Residue replacements in a minibinder for a Sphingomonas UrcA family protein

The target was a UrcA family protein from Sphingomonas, possibly a single domain of it.

Target sequence: MIPLILGLLLAAPFSEIAHSVRIDHPAGPVHTDYRAQIDIRHQQLGVAAPGGRASTLRCRWQADLVVDRQARHAAGTLQRELRQEAVASGSRPGWCTANRAAITKDVASATKDMRGAVEALAARDAEMLRAELDQIGRVNT

Starting binder sequence: VTEREVSVKPSDRAFILNVLGIPDEDVVEFEAVETEPDDDGYVVRTYYVRLRSGSRNSATFRIPAGADVSRLRFSQ

All structures and outcomes here were computed, not measured, with each effect inferred by comparing predicted interfaces.

Trial 1 made the replacement F61Q in the starting design, the first parent. The predicted outcome was a large loss of affinity. F61, on the binder's third strand, had rested against target Q44, G46 and W95, and with glutamine there the binder could not be placed reliably. A polar amide is probably a poor cover for a patch formed by glycine and tryptophan.

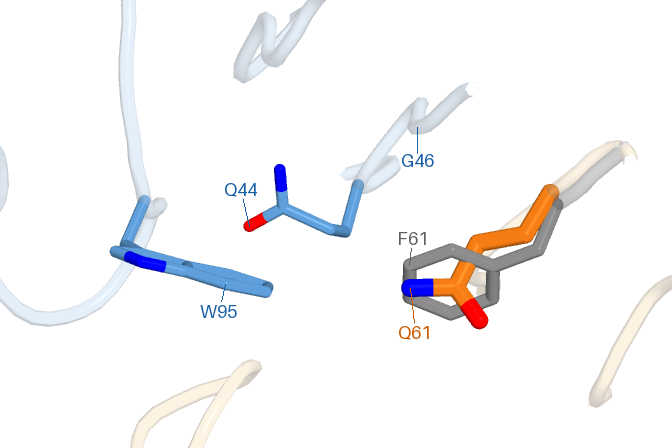
F61Q laid onto the parent's pose near target Q44, G46 and W95, with the old side chain gray, the new one orange and target residues blue. In every panel, a dashed line is a polar contact in that particular model; a bond that most other predictions lack is treated as absent in the text.

Under A59T, in trial 2, predicted affinity went down sharply. On the same strand, alanine had only grazed target Q44, whereas threonine pressed against it. New contacts appeared with target L45 and A48, but the binder's first helix lost F15's contact with target W95 and V19's backbone hydrogen bond to target T97. The branched side chain may have nudged the helix out of place.

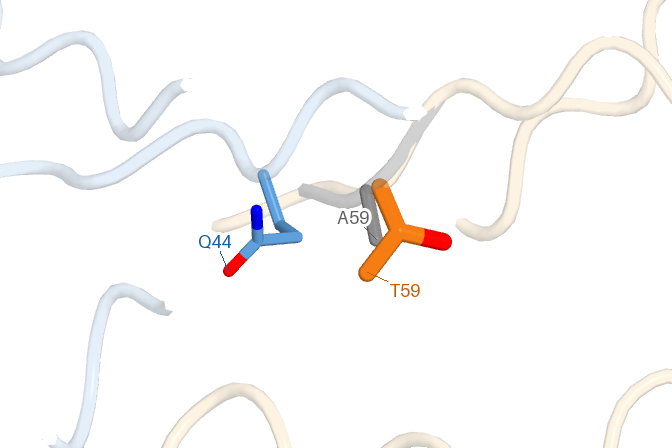
A59T beside target Q44.

As far as binding the target goes, A59E in trial 3 was predicted to be strongly detrimental. The light touch on target Q44 gave way to a complex with no dependable arrangement. Glutamate adds both length and charge where there appears to be little room.

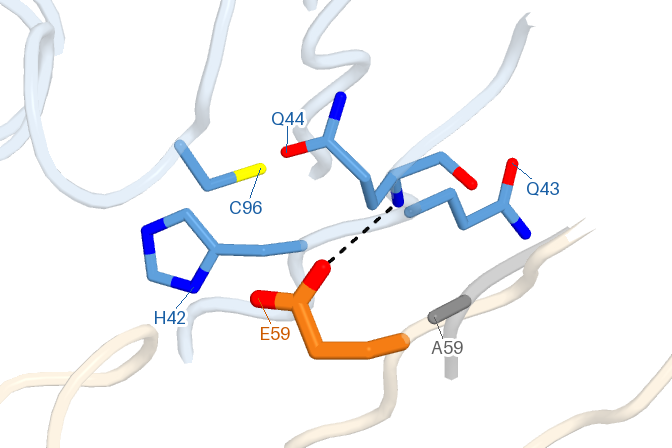
A59E with target H42, Q43, Q44 and C96.

Trial 4 combined G21A/E25Q/R56N/R62M, and the prediction was essentially no change in affinity. In a binder loop, A21 sat closer against target T97 and R100 than glycine had, while position 25 stayed clear of the target. On the third strand, R56N gave up a salt bridge to target E85 but also removed a positive charge near target R41. M62 kept the arginine's backbone hydrogen bonds to target G46 and A48 and its contact with V47, suggesting that this position does not need a charge. The parent was retained.

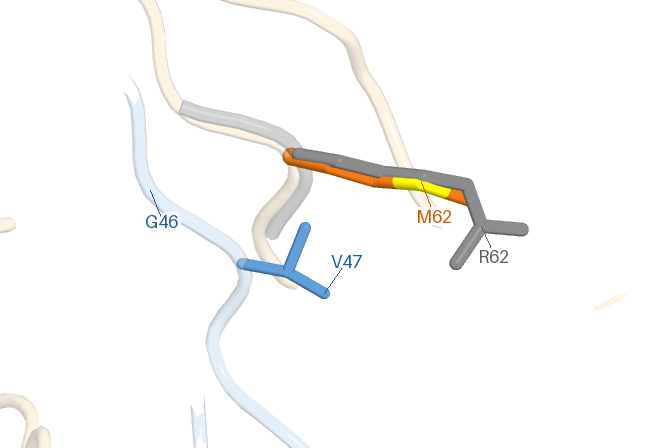
R62M beside target G46 and V47.

Under P23G, in trial 5, predicted affinity held steady. Neither proline nor glycine made a lasting contact from this loop. Binder R56 lost its salt bridge to target E85, so that pairing probably contributed little. The parent again stayed.

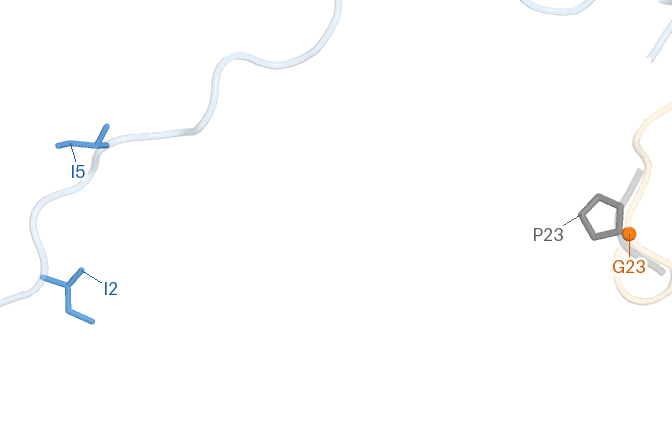
P23G with target I2 and I5.

For binding, A59N/P64K/L72K/R73F in trial 6 was predicted to be very harmful. In the parent, P64 at the end of the third strand and L72 in the final loop had brushed target A48, and R73 had no regular partner. The variant could not be positioned with any certainty. Enlarging A59 is a plausible cause, given the earlier trials, but the four replacements cannot be separated.

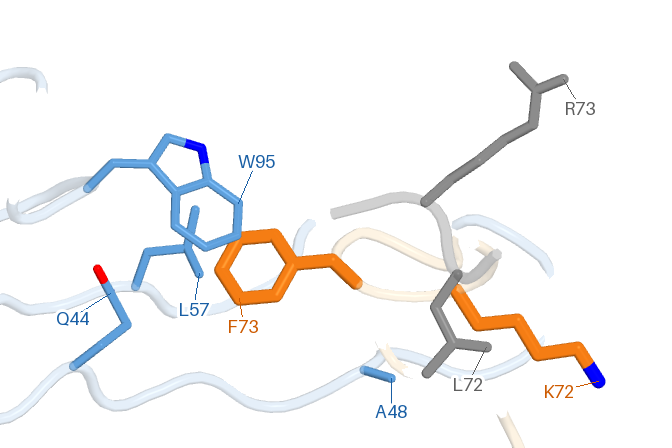
R73F and L72K laid onto the parent's pose near target Q44, A48, L57 and W95.

Trial 7 introduced F15W/V19R/G21E/S75R, with a large loss of affinity as the predicted outcome. Several contacts looked attractive: W15 still lay against target W95, E21 formed a salt bridge with target R100, and R75, near the binder's end, hydrogen-bonded to the backbone of target G52 and R53. R19, however, kept only the W95 contact, losing valine's contact with target Q44 and its backbone bond to T97. A long, charged residue may seat the helix badly, though it was not tested alone.

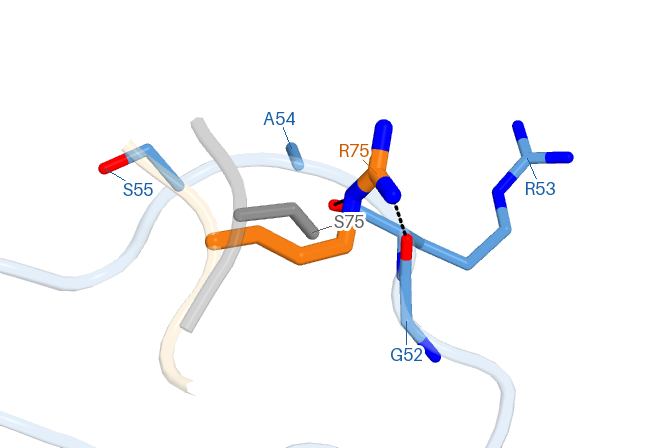
S75R with target G52, R53, A54 and S55.

Under A14D/V19I/P23G/F61L, in trial 8, predicted affinity went up, and this variant became the parent. Helix position 14 and loop position 23 had no persistent contacts before or after. I19 left target Q44 but stayed against W95, and its backbone now bonded to target C96 as well as T97. Neighboring binder L20 also settled against C96. The smaller L61 touched only target G46, and binder F15 drew away from W95. The two hydrophobic replacements may have let the helix sit more snugly, but no single one can be credited.

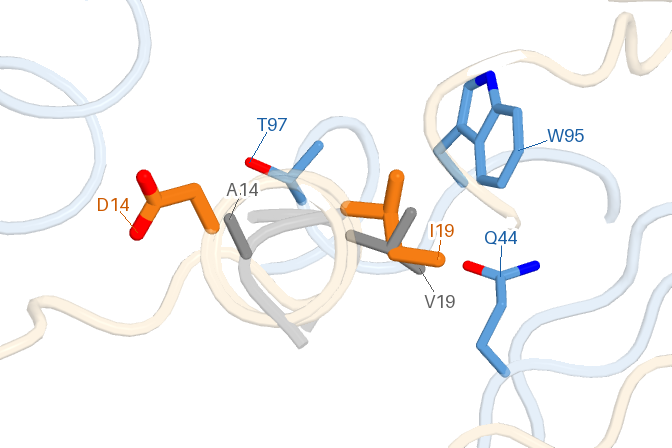
V19I and A14D with target Q44, W95 and T97.

As for binding the target, A59I in trial 9 was predicted to be severely detrimental. Where alanine had skimmed target Q44, isoleucine left the binder without a credible placement. Hydrophobic, polar and charged substitutes had now all fared badly here, which points to size as the likely problem.

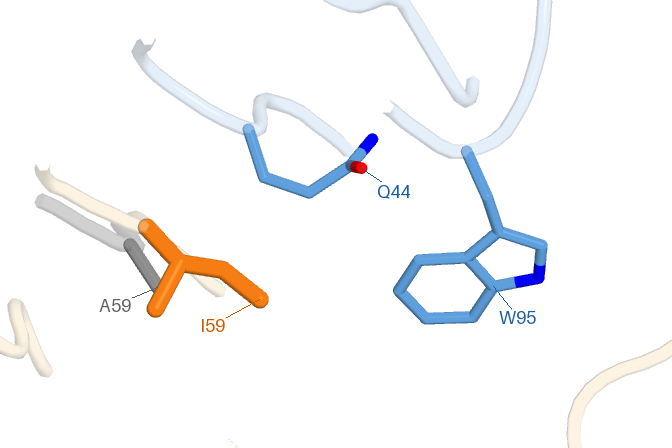
A59I beside target Q44 and W95.

Trial 10 was S55R/L61S/R73F/F74I. The predicted outcome was a steep drop in affinity, and the binder was modelled in a different pose. S55, early in the third strand, had hydrogen-bonded to target D39 and the I40 backbone, whereas arginine only skirted target E85 and A86. Position 61 left target G46 to bond with R80. In the final loop, F73 met a patch including target V30 and L78, while position 74 abandoned target G46, V47, A48 and W95 for E132 and I136. Removing several anchors together probably undid the original fit.

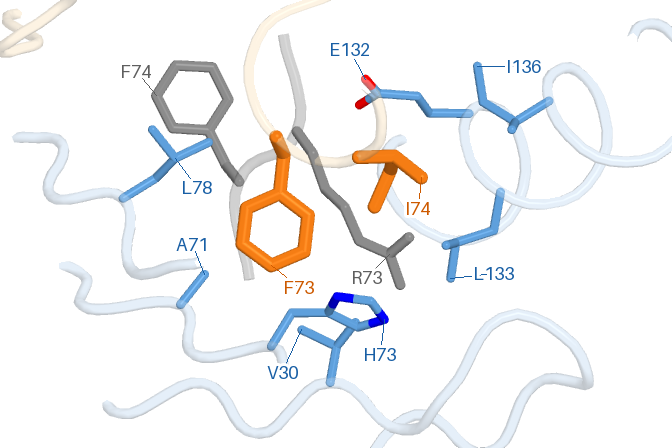
R73F and F74I, with the old binder laid onto the new pose, near target V30, A71, H73, L78, E132, L133 and I136.

Under N57D, in trial 11, predicted affinity rose. On the third strand, aspartate kept asparagine's hydrogen bonds to the side chain and backbone of target H42, fitted more closely against that residue, and added a salt bridge to target R100. The two side chains are nearly the same shape, so the new charge probably explains the gain, which came despite binder S55 losing its bond to target I40. This variant became the parent.

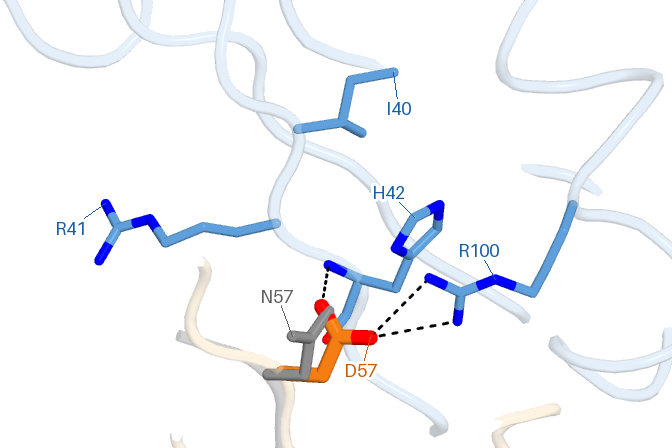
N57D with target I40, R41, H42 and R100.

In binding terms, D57Q/T60F/R73V/F74G in trial 12 was predicted to be highly detrimental. No trustworthy pose emerged. Glutamine removed the charge that had paired with target R100, phenylalanine removed the hydroxyl that had bonded to target Q43, and glycine removed the ring lying against target V47, A48 and W95. R73 had bonded to target A49 through its backbone. Any of these changes could have contributed.

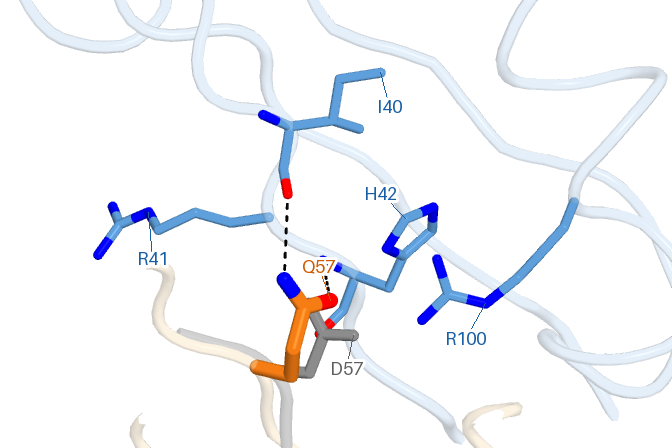
D57Q with target I40, R41, H42 and R100.

Trial 13 made the replacement R73Y, and the predicted outcome was no real change in affinity. Tyrosine preserved the loop's backbone hydrogen bond to target A49 and added some contact with that residue. A main-chain bond can survive a change of side chain, which may explain the tolerance. The parent was kept.

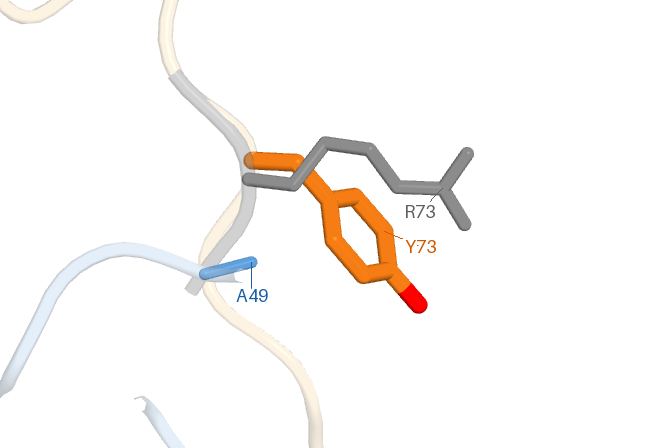
R73Y beside target A49.

Under R56H, in trial 14, expected affinity stayed about level. Both side chains made only glancing contact with target R41 and H42, so this strand position seems to matter little. Binder S55 regained its bond to the target I40 backbone without evident benefit, and the parent stood.

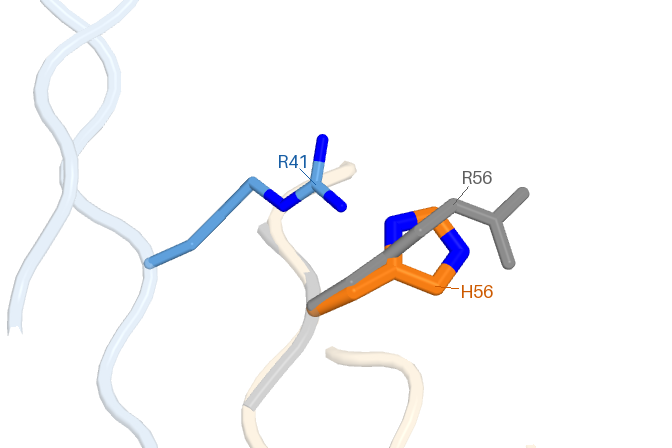
R56H beside target R41.

As far as binding goes, L61D in trial 15 was predicted to be very damaging. Leucine had covered target G46, and with aspartate the binder found no convincing position. Burying a carboxylate is costly, and the result fits the inference from F61Q that this site needs a hydrophobic residue.

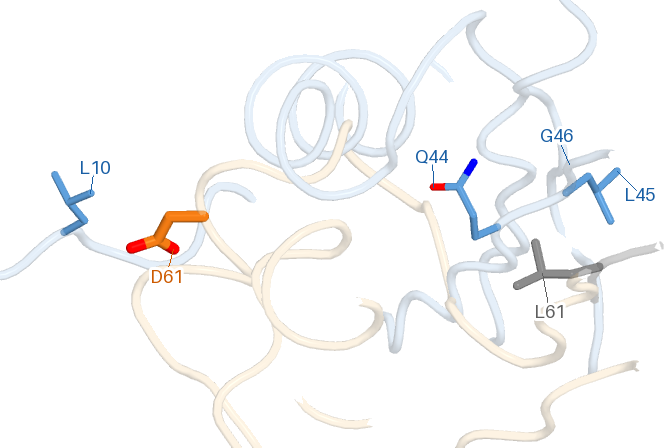
L61D laid onto the parent's pose near target L10, Q44, L45 and G46.

Trial 16 combined F15M/R73L/F74Q/S75E. The prediction was little change in affinity, and the parent was retained. Positions 15 and 75 lost contacts that were already faint, and Q74 lost all of phenylalanine's contacts with target V47, A48 and W95. Meanwhile, L73 traded the backbone bond to target A49 for contact with W95, and binder P64 and L72 reached target A49 and P50. The loop seems to have rearranged, with leucine partly standing in for the missing ring.

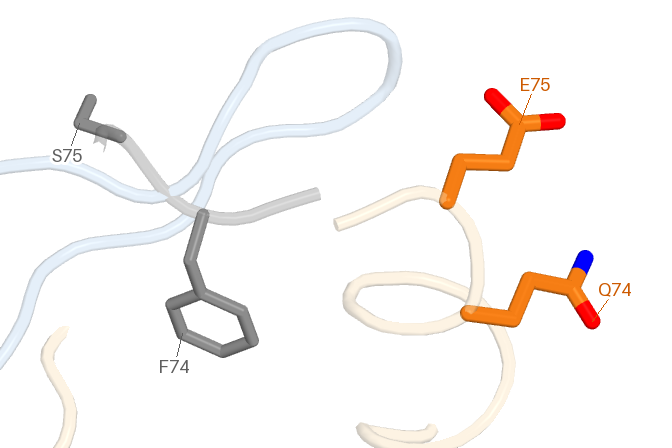
S75E and F74Q, with the old binder laid onto the new pose and no target residue close enough to be drawn.

The best design overall came from trial 11 and carried A14D/V19I/P23G/N57D/F61L. Its interface was modelled with confidence, and it was predicted to bind better than the starting design.

Final binder sequence: VTEREVSVKPSDRDFILNILGIGDEDVVEFEAVETEPDDDGYVVRTYYVRLRSGSRDSATLRIPAGADVSRLRFSQ

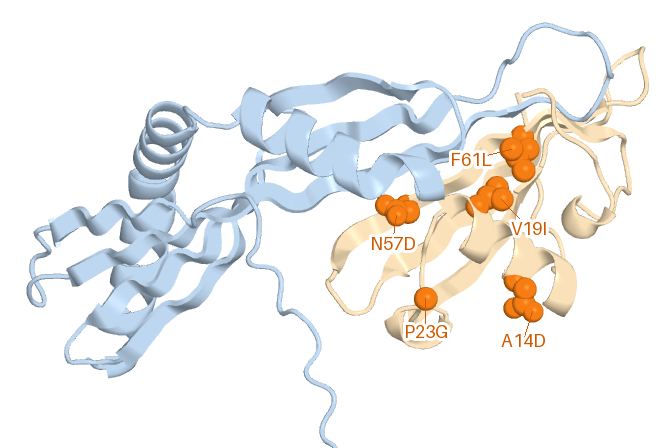
The whole final complex, with the target pale blue, the binder pale orange and side chains that differ from the start as orange spheres.

The predictions favor a binder that lays a strand along the target's own, with backbone hydrogen bonds from binder positions 58, 60 and 62 to target H42, Q44, G46 and A48. Along that strand, they favor aspartate at 57 to engage target H42 and R100, a small alanine at 59, and a hydrophobic leucine or phenylalanine at 61 over target G46. Binder S55 and T60 supply hydrogen bonds to target D39 and Q43, though neither was replaced alone.

Beside the strand, the best model sets hydrophobic binder I19 and L20 against target W95 and C96, with backbone bonds reaching C96, T97 and R100. Binder F74 covers target V47, A48 and W95, although a variant with leucine at 73 managed without it. Binder positions 23, 56, 62 and 73 appear more forgiving. The predictions argue most clearly against anything larger than alanine at 59 and against polar or charged residues at 61, and they suggest caution with arginine at 19 or with removing several anchors at once.